The target is a YCII-related domain-containing protein from Nocardiaceae.

Target sequence: MTVYAVQYRYSPELAGERQSARPQHNEWLQSLIARGTALCTGPFADGSGGLLIFESPSRLDLDEILAGDPFSVHNLIHETVIHEWKPLHGRVG

Starting binder, a nanobody numbered sequentially along its chain: EVQLVESGGGLVQAGGSLRLSCVASGITVEDSDLAWYRQPPGNERDWVATIEPGGITYADSVKGRFTVSRDNAKNTLYLQMNSLEPEDTATYYCWDDYNNIWGQGTLVTVSS

Folding the sequences together gives this model.
Amino acid sequence: MTVYAVQYRYSPELAGERQSARPQHNEWLQSLIARGTALCTGPFADGSGGLLIFESPSRLDLDEILAGDPFSVHNLIHETVIHEWKPLHGRVG
Amino acid sequence: EVQLVESGGGLVQAGGSLRLSCVASGITVEDSDLAWYRQPPGNERDWVATIEPGGITYADSVKGRFTVSRDNAKNTLYLQMNSLEPEDTATYYCWDDYNNIWGQGTLVTVSS
């Protein structure tokens, strides 16, 4: 299992559409949190994007998981940046 | 356990006003990201307004007509709806973002 830091970048023009899809997006996240696949997620305070910390067997499996995000299904994400991440110290939350 | 209970829905004529209430338990309205959504008959749920620490945002279709407010002492979120149009007919839901909890909904019917 590998930990990935997934950054979404949002275009401001789609903010209303993202608000409309936000409950479906949260249901998707809650299911992944319950399974241990999503470790910690949240939006940036300025509304410019979000950070999602995932655990997945591979990048290919992660890409398939992310394709199920309602934000992705409705094309509401301007850019997704993914890094393999090694959490060493501290905690979030 | 988190619960949200909407009330204040009813039948109103176009141009009228109505105030909806969402009473919360298990969370503190003052500290929570909360939103109003509505589901018109036969349609999907639409976003209406969100209140969060950064402020209040509204869907374009309701700006200038609807106002969100809080009463922290009563742990209640309000939606004041003015200049109602038949297109505002829907079941209105209060939603807690963090816990992904919905209220039961309250029906608003706007007659022409």

No experiments stand behind what follows; the structures and binding outcomes are all predictions.

Is the N100F mutant likely to gain or lose affinity? N100, in the binder's CDR3 loop, rests against the target's N26 and Q30 and hydrogen bonds to Q30.

Prediction: likely to lose affinity. The mutant has no reliable pose, so its contacts are unknown. A bulky, nonpolar ring may be a poor partner for these two amides.

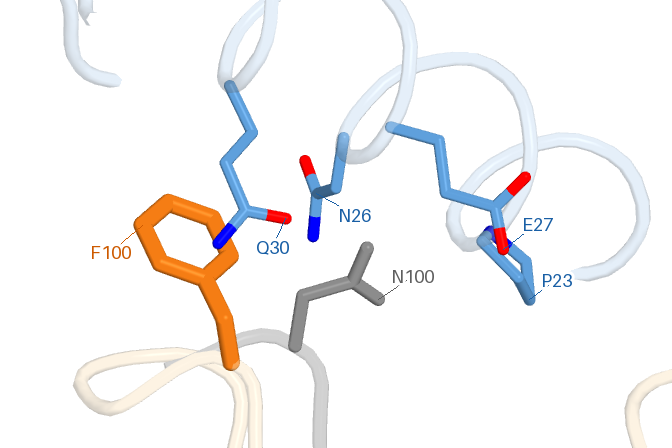
N100F beside target P23, N26, E27 and Q30, with the old side chain gray, the new one orange and the target's residues blue. The close-ups each come from a single predicted structure, whose polar contacts are dashed; the description keeps to bonds found in a majority of the models.

Would W95Y count as affinity maturation? W95, also in CDR3, lies against R22, P23 and N26 on a target helix.

Prediction: yes, affinity improves. Y95 keeps the P23 contact and hydrogen bonds to N26, although the binder's T50 loses its bond to target Q19. Tyrosine probably suits the spot by offering a ring to the proline and a hydroxyl to the amide. This mutant becomes the parent sequence.

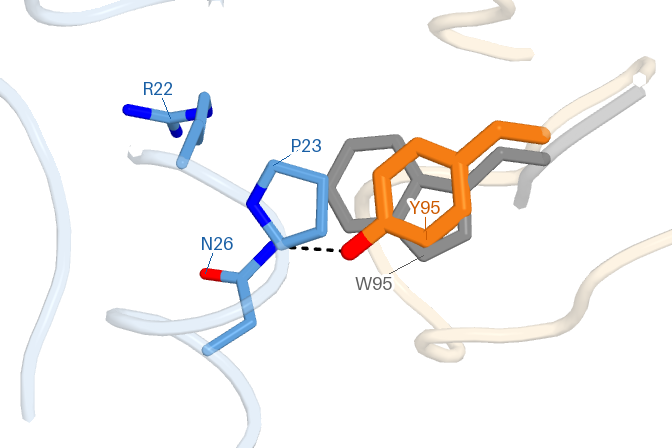
W95Y with target R22, P23 and N26.

Does Y95F+D97Q make the binder bind better? Y95 contacts the target's P23 and N26, while D97 in CDR3 forms a salt bridge with target R22 and bonds to N26 through both side chain and backbone.

Prediction: no, it binds worse. F95 still meets P23 but has no hydroxyl for N26, and Q97 keeps only the backbone bond. The binder's T50 regains its bond to Q19, which apparently cannot offset the losses. Either mutation could be responsible.

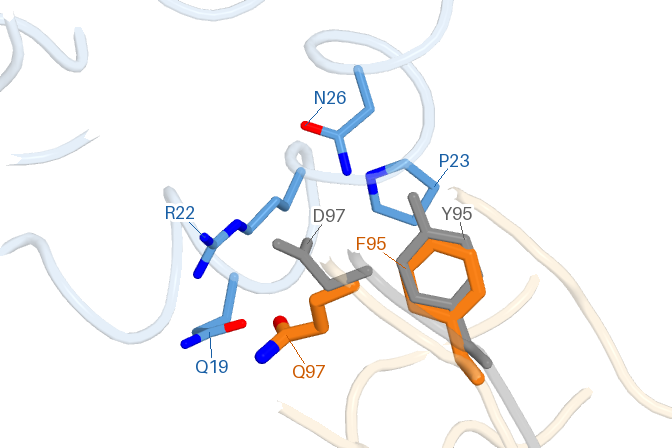
Y95F+D97Q with target Q19, R22, P23 and N26.

Is Y95W+N100D likely to make the binder stickier? Y95 and N100 supply hydrogen bonds to the target's N26 and Q30, respectively.

Prediction: no, likely far less sticky. No dependable pose emerges. Removing the tyrosine hydroxyl while placing a negative charge near the target's E27 could hurt twice over.

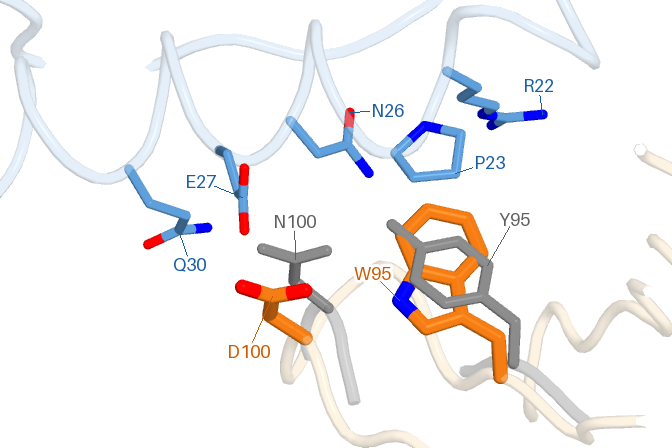
Y95W+N100D with target R22, P23, N26, E27 and Q30.

How would T57L+D97Q change the interaction? T57, in CDR2, has no consistent contact with the target, and D97 engages the target's R22 and N26.

Prediction: it would strengthen it. L57 grazes target A15 and Q19. Q97 gives up the salt bridge but still lies against R22, keeps its backbone bond to N26 and adds a hydrogen bond to Q19. The binder's T50 also bonds to Q19 again, while N99 loses a backbone bond to Q30. A better grip on Q19 may explain the gain, though neither mutation can take sole credit. Both join the parent sequence.

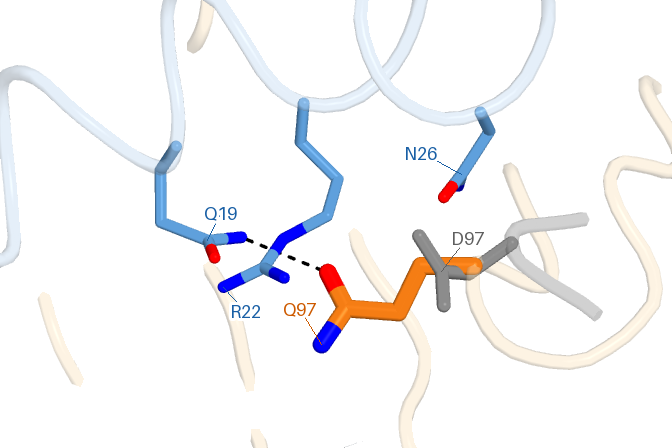
D97Q with target Q19, R22 and N26.

Should Q97N+N100Q gain or lose affinity? Q97 touches the target's Q19, R22 and N26, and N100 touches N26 and Q30.

Prediction: likely neither; affinity probably holds. The shorter N97 trades the Q19 bond for another to N26, and Q100 stays against N26 and Q30 without a hydrogen bond. The binder's D33 and E52 pick up salt bridges to R22, so gains and losses may cancel. The parent sequence stays as it is.

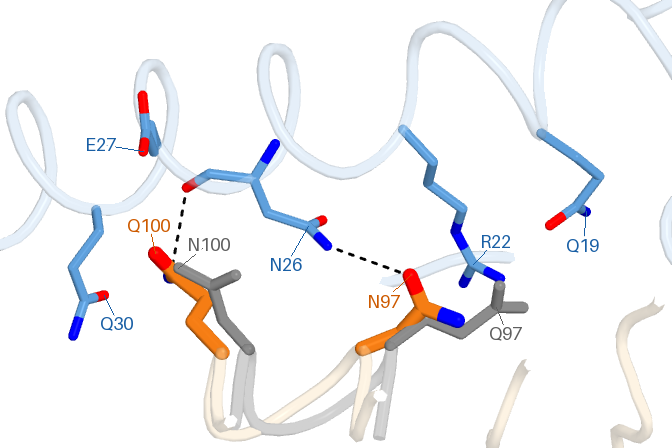
Q97N+N100Q with target Q19, R22, N26, E27 and Q30.

Would T50Y+Y95R mature the binder's affinity? T50, in CDR2, touches and hydrogen bonds to the target's Q19, while Y95 sits on P23 and bonds to N26.

Prediction: no, affinity erodes sharply. The mutant cannot be placed on the target with confidence. Tyrosine may crowd Q19, and arginine would bring a positive charge near R22, but the two effects cannot be separated.

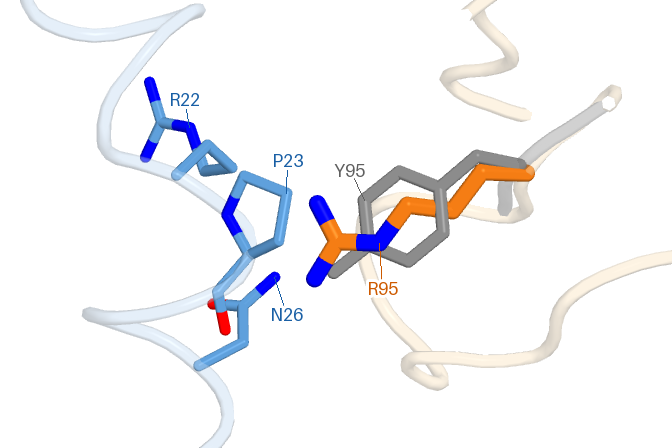
Y95R, laid onto the parent sequence's pose, with target R22, P23 and N26.

Does T50I+N99S improve binding? T50 bonds to the target's Q19, and N99 in CDR3 only brushes Q30.

Prediction: no, binding goes down. I50 touches Q19 but cannot bond to it through its side chain. S99 gains a backbone bond to Q30, and the binder's framework residues Y37, D46 and W47 add bonds to target Q19, S20 and G16, respectively. The threonine hydroxyl may matter, but the contacts alone do not explain the decline.

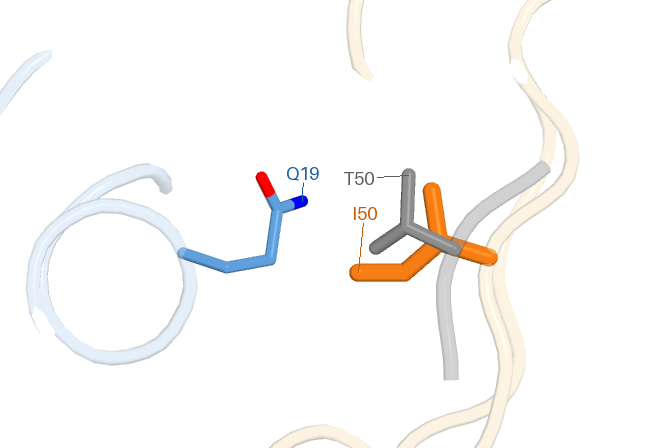
T50I with target Q19.

Is N99F likely to make the binder stickier? N99 sits at the fringe of the interface, just reaching the target's Q30.

Prediction: no, likely unchanged. F99 makes the same faint contact, so the ring seems to find little to rest on. The parent sequence keeps N99.

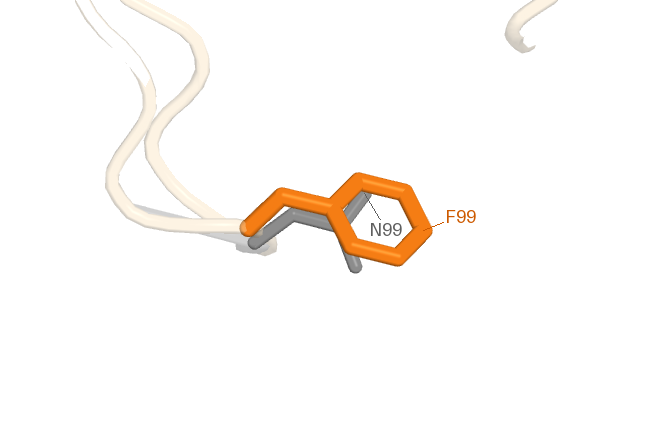
N99F, with no target residue close enough to be drawn.

What would Y95K+N100Q do to the interaction? Y95 contacts the target's P23 and N26, and N100 contacts N26 and Q30.

Prediction: it would weaken it greatly. There is no trustworthy pose to inspect. Since Q100 was tolerated alongside N97, suspicion falls on the lysine, which replaces a ring with a flexible, positive chain near the target's R22.

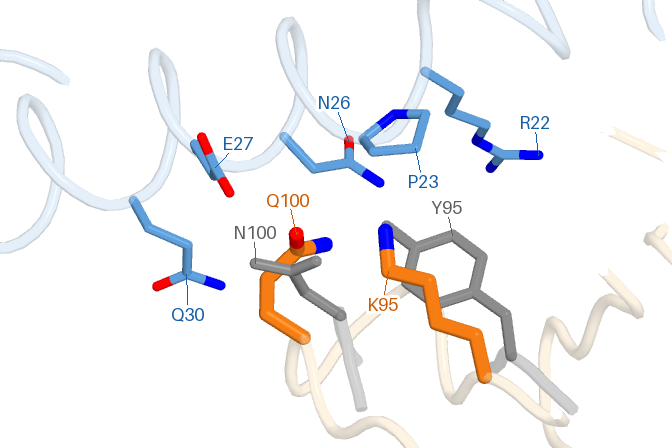
Y95K+N100Q with target R22, P23, N26, E27 and Q30.

Is Y95W+N100Q likely to gain or lose affinity? The outgoing residues hydrogen bond to the target's N26 and Q30, respectively.

Prediction: likely to lose affinity. W95 leans on target R22 and P23, and Q100 on N26 and Q30, but neither forms a hydrogen bond. The binder's Q97 also loses its bond to Q19. Surface contact alone seems a poor substitute for these polar links.

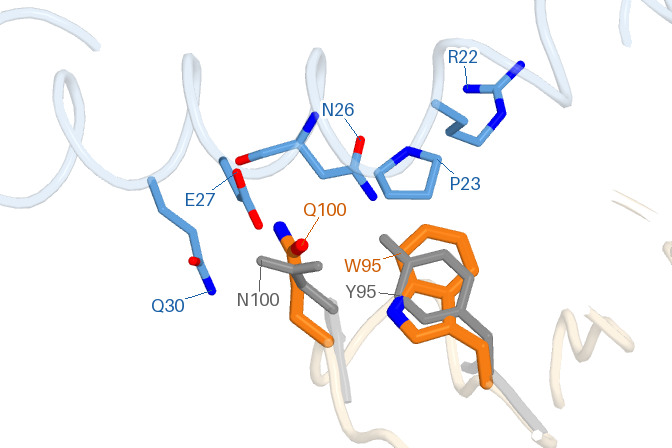
Y95W+N100Q with target R22, P23, N26, E27 and Q30.

Would T50V+N100L be an affinity-maturing change? T50 and N100 offer polar groups to the target's Q19 and Q30, respectively.

Prediction: no, it erodes affinity. V50 and L100 touch the same target residues without the hydrogen bonds, and the binder's Q97 loses its backbone bond to N26. The extra framework bonds seen with I50 reappear, again without a net benefit. Greasy side chains probably leave the target's amides poorly satisfied.

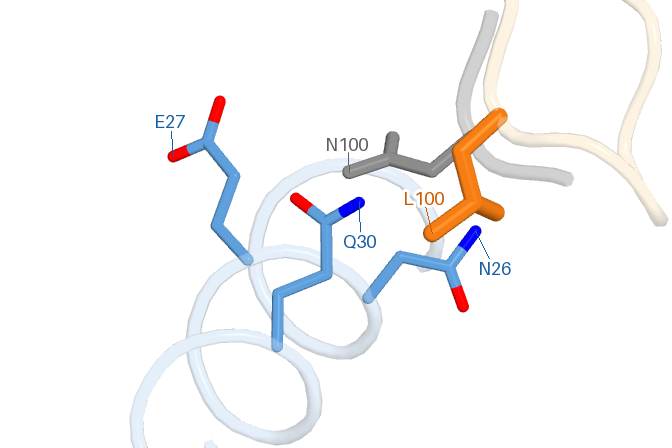
N100L with target N26, E27 and Q30.

Does Y95Q+N100S make the binder bind better? Y95 covers the target's P23 and bonds to N26, while N100 spans N26 and Q30.

Prediction: no, it binds much worse. Q95 hardly reaches P23, and S100 keeps a bond to Q30 but no longer nestles against the helix. The binder's Q97 gains a bond to R22. Polarity alone is apparently not enough when the side chains fill less space.

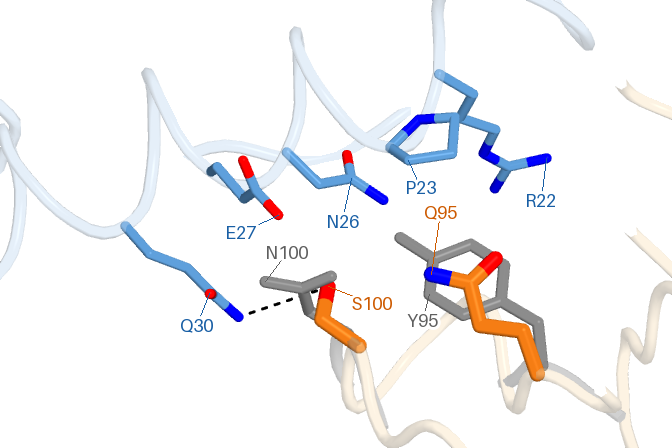
Y95Q+N100S with target R22, P23, N26, E27 and Q30.

Is Y95H+N100D likely to be stickier? Between them, Y95 and N100 touch the target's P23, N26 and Q30.

Prediction: no, likely far less sticky. H95 leaves P23 and only skims N26, while D100 touches N26 but loses Q30. A salt bridge from the binder's D33 to R22 does not make up for it. Histidine may be too short to do tyrosine's job, and aspartate may be repelled by the target's E27.

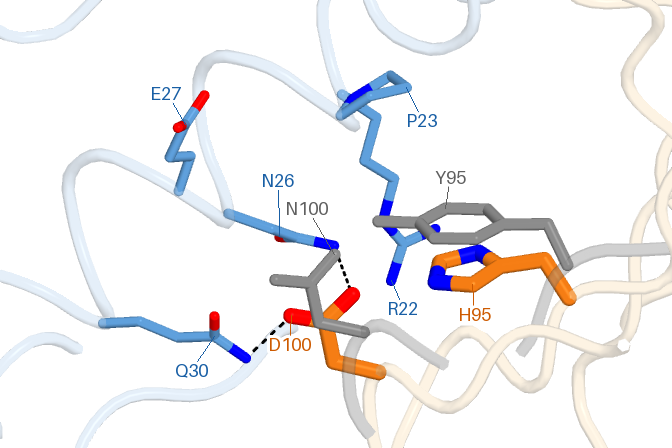
Y95H+N100D with target R22, P23, N26, E27 and Q30.

How would Y98W change the interaction? Y98 lies in CDR3 and makes no lasting contact with the target.

Prediction: it would strengthen it. W98 settles against the target's R22 and reaches P43 on a strand. The larger ring probably bridges a gap that tyrosine leaves open, and a flat aromatic face suits both arginine and proline. Y98W joins the parent sequence.

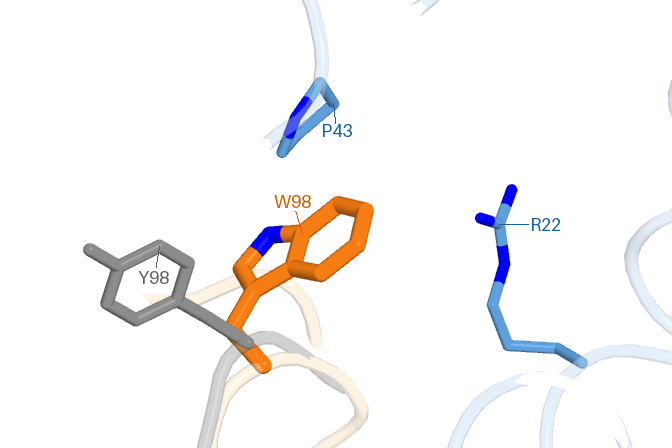
Y98W with target R22 and P43.

Should Y95W gain or lose affinity in this parent sequence? Y95 still rests on the target's P23 and bonds to N26.

Prediction: likely to lose a great deal. W95 touches R22, P23 and N26 but forms no hydrogen bond. The binder's Q97 switches its bond from Q19 to R22, and N100 loses its contact with N26 and a bond to target E27. The bigger ring may push its neighbors out of position, and the result agrees with the earlier preference for tyrosine.

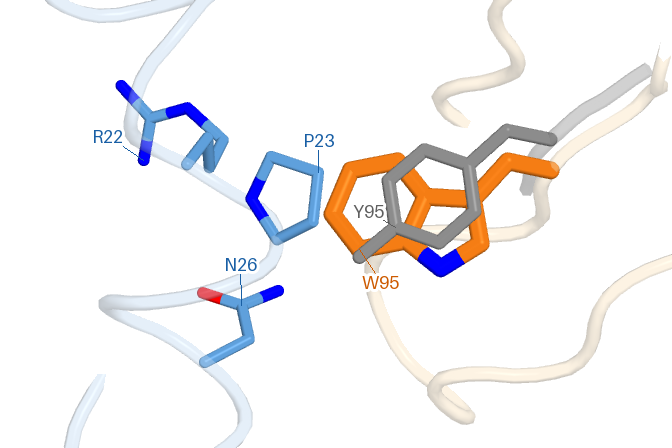
Y95W with target R22, P23 and N26.

The best design overall carries T57L+W95Y+D97Q+Y98W. It is predicted to bind far better than the starting nanobody, with moderate confidence in the modelled interface.

Final sequence: EVQLVESGGGLVQAGGSLRLSCVASGITVEDSDLAWYRQPPGNERDWVATIEPGGILYADSVKGRFTVSRDNAKNTLYLQMNSLEPEDTATYYCYDQWNNIWGQGTLVTVSS

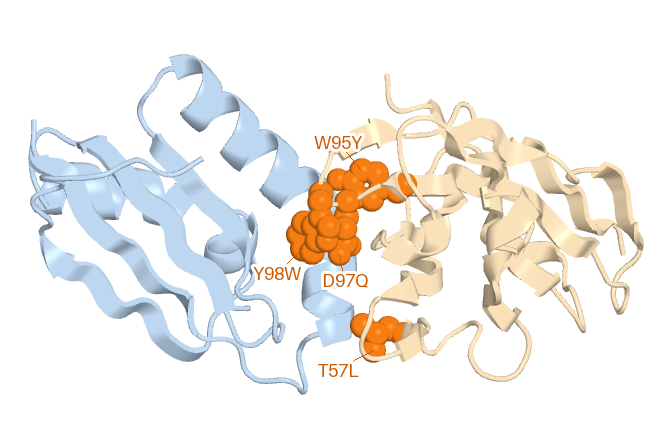
The final complex, with the target pale blue, the binder pale orange and the side chains that differ from the start shown as orange spheres.

The predictions favor a binder that lays aromatic rings on the target's prolines and pairs polar groups with its Q19, N26 and Q30. Binder position 95 has the clearest preference: tyrosine, which covers P23 and bonds to N26. Position 98 favors tryptophan against R22 and P43. Position 97 does well with a neutral amide, here glutamine introduced alongside L57, and needs no salt bridge. Small polar residues look best at 50 and 100, with threonine bonding to Q19 and asparagine to E27 and Q30. Position 99 seems permissive.

The binder's framework contributes too, with Y37 and W102 on target P23 and W47 along G16, Q19 and S20, though none of these was mutated. The predictions argue against replacing Y95, placing hydrophobic residues at 50 or 100, or putting an acid at 100, bearing in mind that most of those mutations were tried only in pairs.